Biochemist: The target is an AA1-like domain-containing protein from Pleosporales: MRFSTALVSLAATLPLVSAVDFNSFNDPQCNGFQEHYHLNPNSKGNLADTRRSFLVNGAQAGCHLKFYTGLNQAPNDGSTLSFTTETDNECYWTSDNRQFRSFGFYCP

The starting nanobody, numbered sequentially along its chain, is: EVQLVESGGGLVQAGESLRLSCAASGSNLIIRFMGWYRQPPGKQREGVAAITRGGNRLYAESVKGRFAISKANAKNTVYLQMNSLRPEDTAVYYCKVSDRRGEYWGQGTQVTVSS

Predicted complex (target, then binder):
Amino acid sequence: MRFSTALVSLAATLPLVSAVDFNSFNDPQCNGFQEHYHLNPNSKGNLADTRRSFLVNGAQAGCHLKFYTGLNQAPNDGSTLSFTTETDNECYWTSDNRQFRSFGFYCP
Amino acid sequence: EVQLVESGGGLVQAGESLRLSCAASGSNLIIRFMGWYRQPPGKQREGVAAITRGGNRLYAESVKGRFAISKANAKNTVYLQMNSLRPEDTAVYYCKVSDRRGEYWGQGTQVTVSS
Repeated sequence: MRFSTALVSLAATLPLVSAVDFNSFNDPQCNGFQEHYHLNPNSKGNLADTRRSFLVNGAQAGCHLKFYTGLNQAPNDGSTLSFTTETDNECYWTSDNRQFRSFGFYCP
Repeated sequence: EVQLVESGGGLVQAGESLRLSCAASGSNLIIRFMGWYRQPPGKQREGVAAITRGGNRLYAESVKGRFAISKANAKNTVYLQMNSLRPEDTAVYYCKVSDRRGEYWGQGTQVTVSS
């Protein structure tokens, strides 16, 4: 695997580039488990319902995970929660207990 | 291809216990997530409990303290111990497993709790 096409560029992204997993929760601080998501690079989607916190696994250097308060990646009020996915097994939420409805996993 | 075999459902009375199992099989399994979901009659499917890649055990609020999730890594099997069952726990229970290839669902097993 590590060879030639392991040029580790985005072009070698297929199963070589790790997906990110996250779990979604109704309450802050990763309480009240609701649903698990497995995301390939550069994918997006809607949460099944509003969620307040996310536990993220499968860190992928150079990528960002974003959560939006509206459907279909609609953060028109500047309330997007965004972070790099370099730290594994981390819980993310906002201090104002914001509710999120969609997500995107963005890699260069 | 990954296959999931669920078992352990049935009909019980309120206050009793059940233990569900879900065994994953397939070549080159690298399990990233194992979890249980349920779909009550006439309602949407909801998360119940999960074990993350990082080893965290997660629970829905409605089952916390009554249900316990565990796994046997050598068998690629996840278990759900359901204690102090209530009529509102009645549902089809589904196992979900994520491995390096993607996500897979079991066929579901019925749990019915009579009062």

Structural biologist: All structures and binding changes here come from a computer model that assesses predicted interfaces, not from measurements.

Biochemist: What happens with T52I in the nanobody's CDR2 and E103R in its CDR3?

Structural biologist: The pair is predicted to impair binding. Ile52 rests against the target's Leu55 and Asn57, which threonine only brushes. Arg103 reaches the backbone of target His36 but lacks glutamate's hydrogen bonds to that histidine's side chain and the His38 backbone. Either mutation could be responsible.

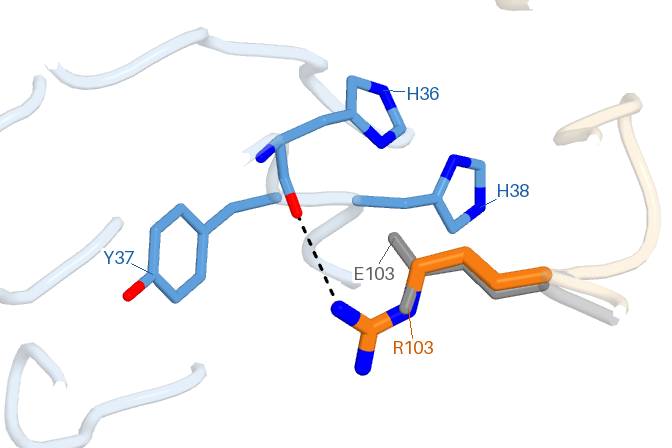
E103R beside the target's His36, Tyr37 and His38, with the old side chain gray, the new one orange and target residues blue. Only one of the repeated predictions is pictured each time, with dashes for its possible hydrogen bonds; the discussion ignores those that don't recur across predictions.

Biochemist: And F33Y, in CDR1?

Structural biologist: The calculation disfavors it. The binder's Phe33 nestles against the target's Asn23, Phe33 and His36, whereas tyrosine keeps only His36. Binder Tyr37 and Lys96 also lose their polar links to target Glu35. The added hydroxyl may fit poorly in this largely aromatic patch.

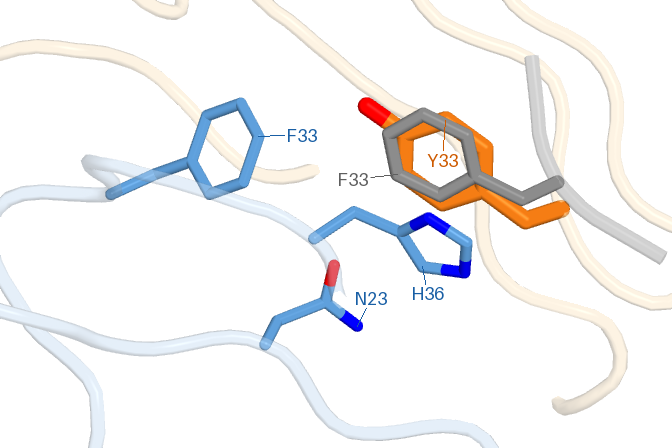
F33Y with the target's Asn23, Phe33 and His36.

Biochemist: How does E103K fare by itself?

Structural biologist: It is predicted to be very harmful, and the model cannot place the nanobody with confidence. Glutamate accepts hydrogen bonds from target His36 and His38, which lysine cannot do. Together with the arginine variant, this suggests a positive charge is unwelcome here.

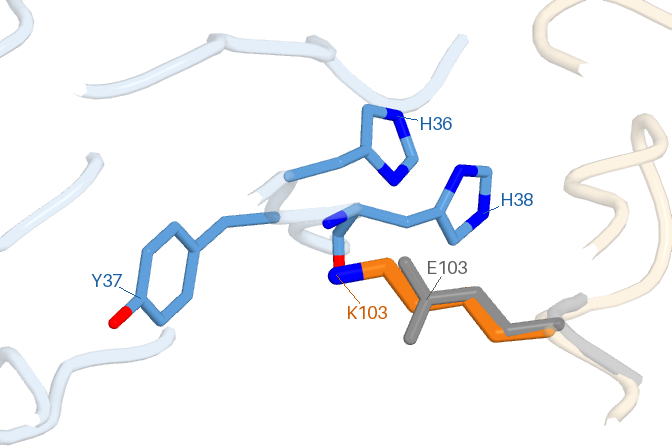
E103K laid onto the earlier design's pose, with the target's His36, Tyr37 and His38.

Biochemist: What about R53S, in CDR2?

Structural biologist: That is predicted to improve binding, so it becomes the best design so far. Arginine merely grazes target Gly58, and serine grazes Asn57. Some contacts even disappear, including the salt bridge from binder Lys96 to target Glu35, so the contacts do not explain the gain.

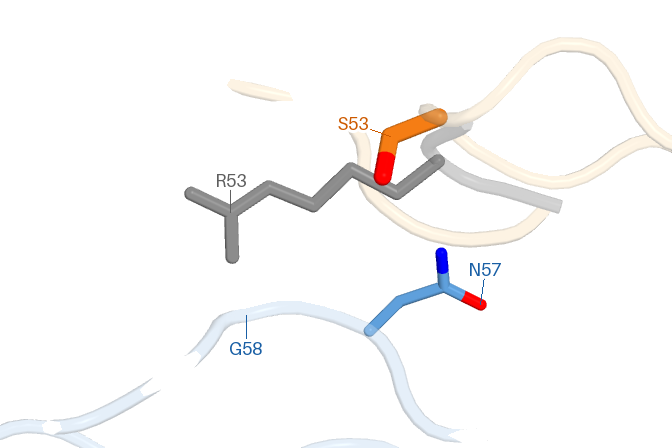
R53S with the target's Asn57 and Gly58.

Biochemist: With Ser53 in place, what do T52I and N56L do in CDR2?

Structural biologist: Together they are disfavored by the calculation. Ile52 again meets the target's Leu55 and Asn57. However, Leu56 cannot make asparagine's hydrogen bond to target Asn89, and it hardly reaches Leu55. Losing that polar link may matter, though the two mutations cannot be separated.

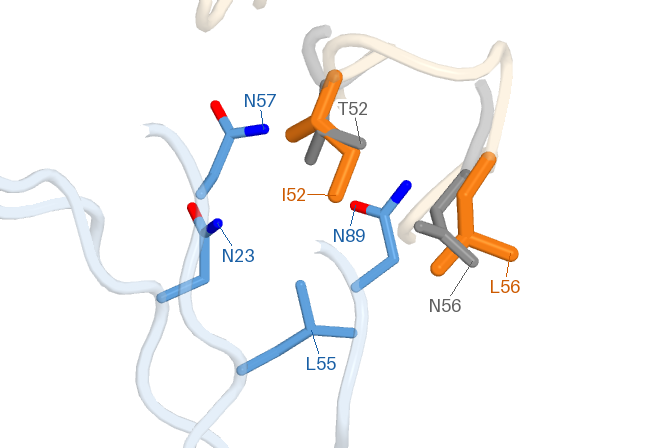
T52I and N56L with the target's Asn23, Leu55, Asn57 and Asn89.

Biochemist: And T52V alone?

Structural biologist: The calculation favors it, and it joins Ser53 in the best design so far. Valine replaces threonine's hydroxyl with a methyl and settles against target Asn57, while the backbone of binder Ser53 gains a hydrogen bond to that residue. Some nearby packing on target Leu55 and Phe33 is lost, but a compact nonpolar group seems to suit this spot.

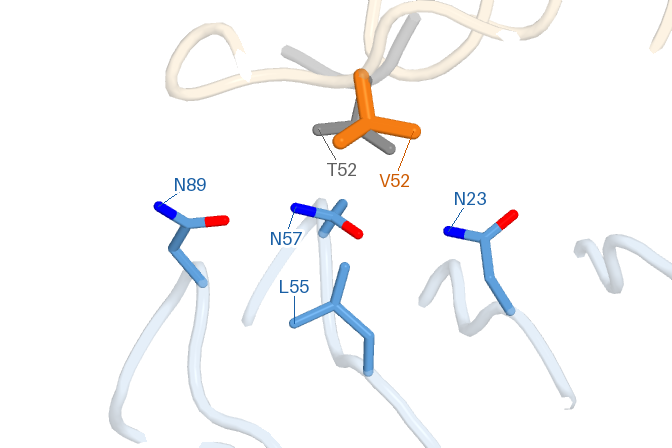
T52V with the target's Asn23, Leu55, Asn57 and Asn89.

Biochemist: What does V52Y do at the same position?

Structural biologist: It is predicted to impair binding severely, and no reliable pose emerges. Valine fits against target Asn57, and a tyrosine ring probably needs more room than the site offers.

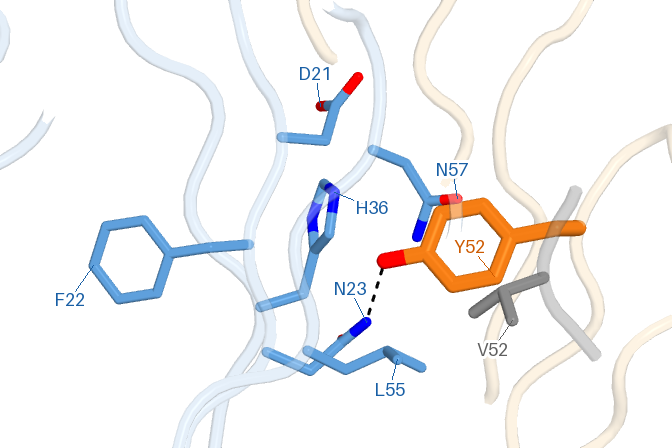
V52Y with the target's Asp21, Phe22, Asn23, His36, Leu55 and Asn57.

Biochemist: How about D99N, in CDR3?

Structural biologist: It is predicted to be harmless but no help, so it is not kept. Asp99 hydrogen-bonds to target His38 through its backbone, whereas Asn99 only skims Asp21 and His38. Binder Arg32 and Ser53 gain contacts with target Asn57, with no net benefit. The charge at 99 appears unimportant.

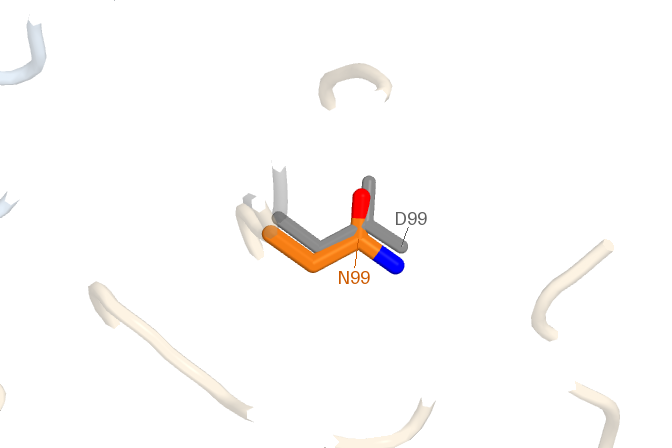
D99N, with no target residue close enough to draw.

Biochemist: And R101F, also in CDR3?

Structural biologist: The calculation is indifferent to it. Like arginine, phenylalanine makes only glancing contact with target His38, so the ring apparently has little to bury itself against. A new hydrogen bond from binder Ser53 to target Asp88 brings no overall gain.

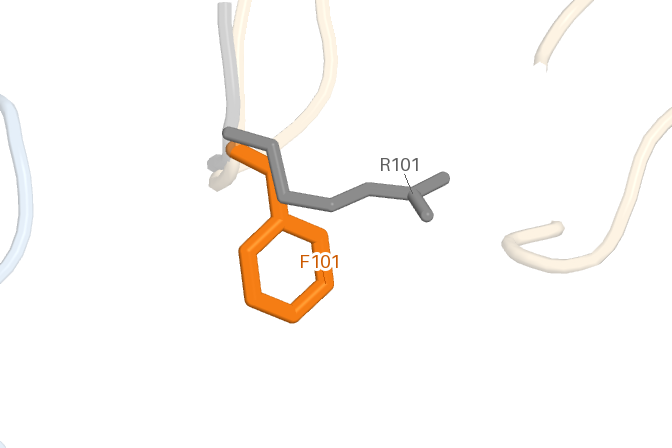
R101F, with no target residue near enough to show.

Biochemist: What about R101S?

Structural biologist: Predicted binding stays about level. Serine also just brushes target His38. Binder Arg100 gains contact with target Ser18, while binder Glu103 loses a hydrogen bond to His36.

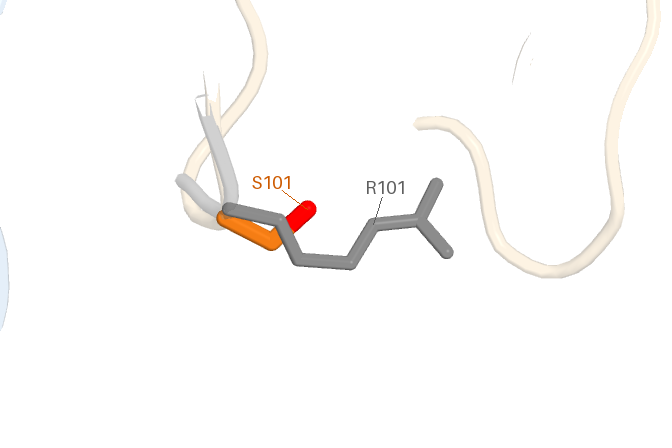
R101S, with no target residue within drawing range.

Biochemist: And R101T?

Structural biologist: That is predicted to be harmless too. Threonine keeps the same faint contact with target His38, and the surrounding interface is unchanged.

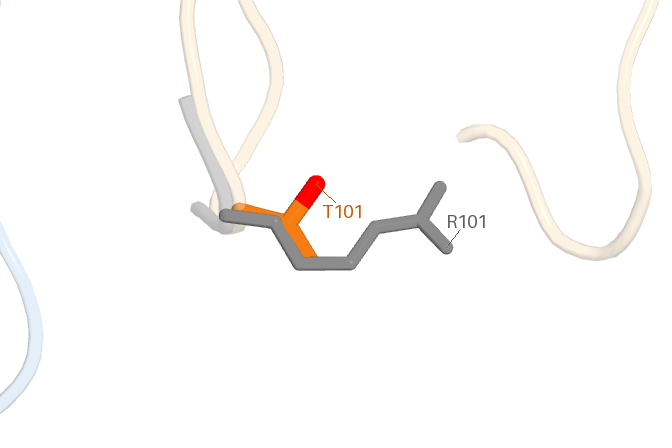
R101T, with no target residue close enough to appear.

Biochemist: What does R101H give?

Structural biologist: No appreciable change is predicted. Histidine stays at the fringe of target His38, although binder Ser53 gains hydrogen bonds to target Asn57 and Asp88. Position 101 seems too peripheral for its chemistry to count, and arginine stays.

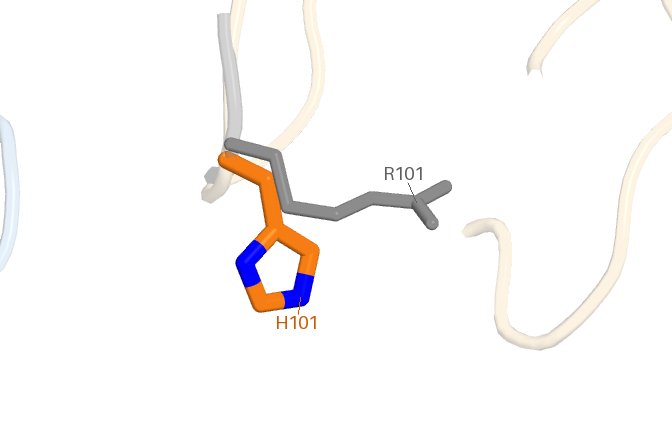
R101H, with no target residue near enough to draw.

Biochemist: Back in CDR1, how does F33T fare?

Structural biologist: The calculation strongly disfavors it and yields no trustworthy pose. Threonine is probably too small to replace the ring lying against the target's Asn23, Phe33 and His36. Since tyrosine also falls short, the site seems to want a large side chain without a polar tip.

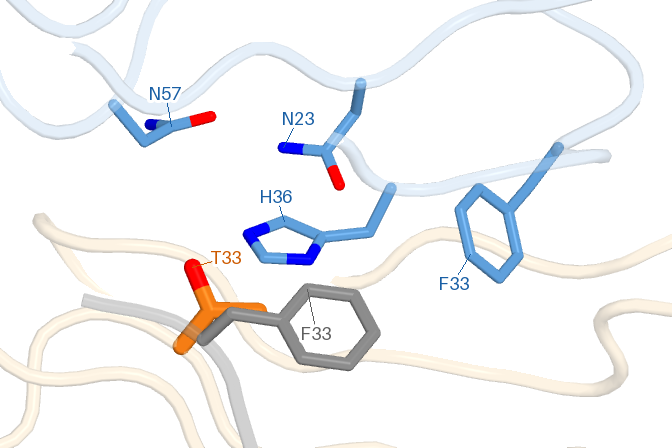
F33T laid onto the earlier design's pose, with the target's Asn23, Phe33, His36 and Asn57.

Biochemist: What happens when N56R is combined with D99N?

Structural biologist: The combination is predicted to be helpful, and both mutations enter the best design so far. Asn56 by now only skirts the target's Leu55 and Asn89. Arginine lays its long chain against Leu55 and hydrogen-bonds to the Asn89 backbone, while binder Ser53 trades a backbone bond to target Asn57 for a bond to Asp88. Asn99 again loses aspartate's backbone bond to target His38. Because D99N alone is neutral on the same background, Arg56 probably supplies the gain.

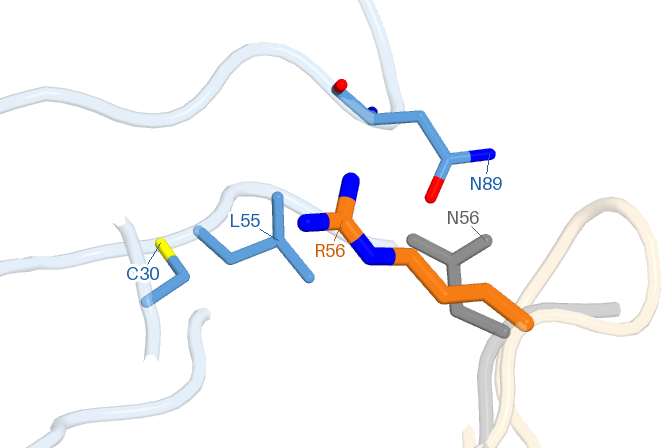
N56R with the target's Cys30, Leu55 and Asn89.

Biochemist: And R101S on this new background?

Structural biologist: It is neutral in the calculation and is not adopted. Serine and arginine both remain at the edge of target His38, and no other contact shifts.

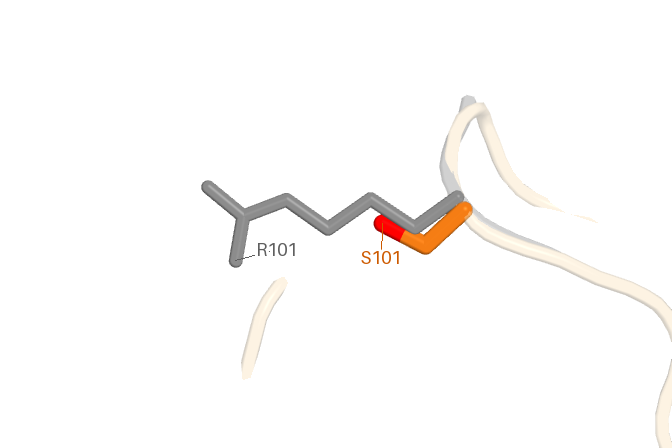
R101S, with no target residue close enough to show.

Biochemist: What about L58D in CDR2 with R100K in CDR3?

Structural biologist: They are predicted to be harmful together. Leu58 sits against the target's Asn23, Phe25 and Phe33, but aspartate retains only Phe25. Binder Ser53 and Arg56 lose their hydrogen bonds to target Asn89, although Arg56 finds the Cys30 backbone. Lys100, like arginine, just grazes target Ser18, Ala19 and His38. A charge in the aromatic patch is the likelier cause, but neither mutation appears alone.

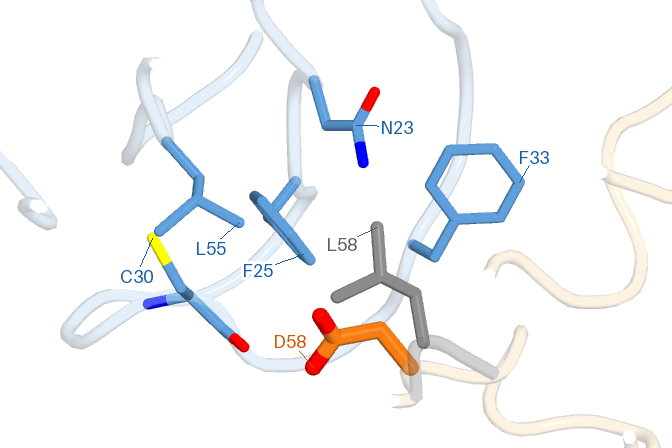
L58D with the target's Asn23, Phe25, Cys30, Phe33 and Leu55.

Biochemist: How does V52S come out?

Structural biologist: A large loss of binding is predicted. Serine gives up valine's snug contact with target Asn57 and only brushes it, along with Asn23, Leu55 and Asn89. The backbone of binder Ser53 also loses its bond to Asn89. Serine is presumably too small and polar to fill the space.

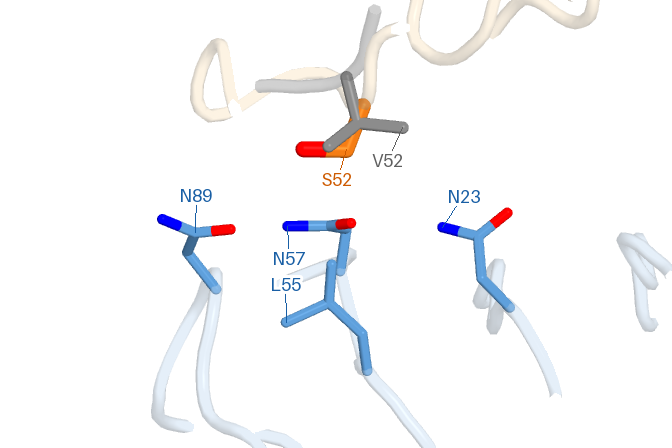
V52S with the target's Asn23, Leu55, Asn57 and Asn89.

Biochemist: And S98Y, in CDR3?

Structural biologist: It is heavily disfavored by the calculation. Ser98 hydrogen-bonds to the target's Asp21 and His38. Tyrosine instead presses against those residues and His36, and binder Arg32 loses its hydrogen bond to the target's Ala19 backbone and its packing against Asp21 and Gly58. The ring seems to crowd a polar site that a small hydroxyl group serves well.

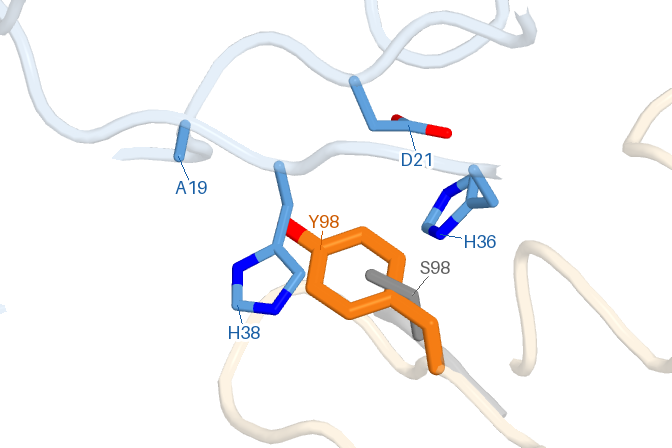
S98Y with the target's Ala19, Asp21, His36 and His38.

Biochemist: Which design is best overall?

Structural biologist: The one carrying T52V, R53S, N56R and D99N. It is predicted to bind far better than the starting nanobody, with a confidently modelled interface. Its sequence is: EVQLVESGGGLVQAGESLRLSCAASGSNLIIRFMGWYRQPPGKQREGVAAIVSGGRRLYAESVKGRFAISKANAKNTVYLQMNSLRPEDTAVYYCKVSNRRGEYWGQGTQVTVSS

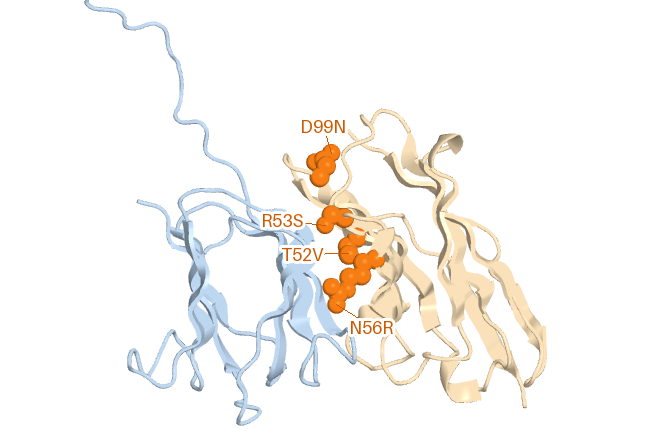
The final complex, with the target pale blue, the binder pale orange and side chains that differ from the start as orange spheres.

Biochemist: So what does this target want from a binder?

Structural biologist: The predictions favor a nonpolar center surrounded by hydrogen bonds. The binder's Phe33 and Leu58 cover the patch formed by target Asn23, Phe25, Phe33 and His36. In CDR2, they favor a compact valine at 52 against target Asn57, a small serine at 53 near Asn57, Asp88 and Asn89, and probably a long hydrogen-bond donor such as arginine at 56, reaching Leu55 and Asn89. In CDR3, they favor serine at 98 and glutamate at 103, beside the target's His36 and His38.

Other modelled contacts are never tested by mutation. Binder Arg32 forms a salt bridge with target Asp21, Tyr37 hydrogen-bonds to Glu35, and Lys96 to His36. The backbones of binder Gly47 and Tyr59 pair with target Gln34 and Phe33.

Binder position 101 tolerates varied side chains, and 99 accepts aspartate or asparagine. The predictions argue against tyrosine or threonine at 33, tyrosine or serine at 52, a bulky ring at 98 and a positive charge at 103. Isoleucine at 52, leucine at 56 and aspartate at 58 are also suspect, though each appears only alongside another mutation.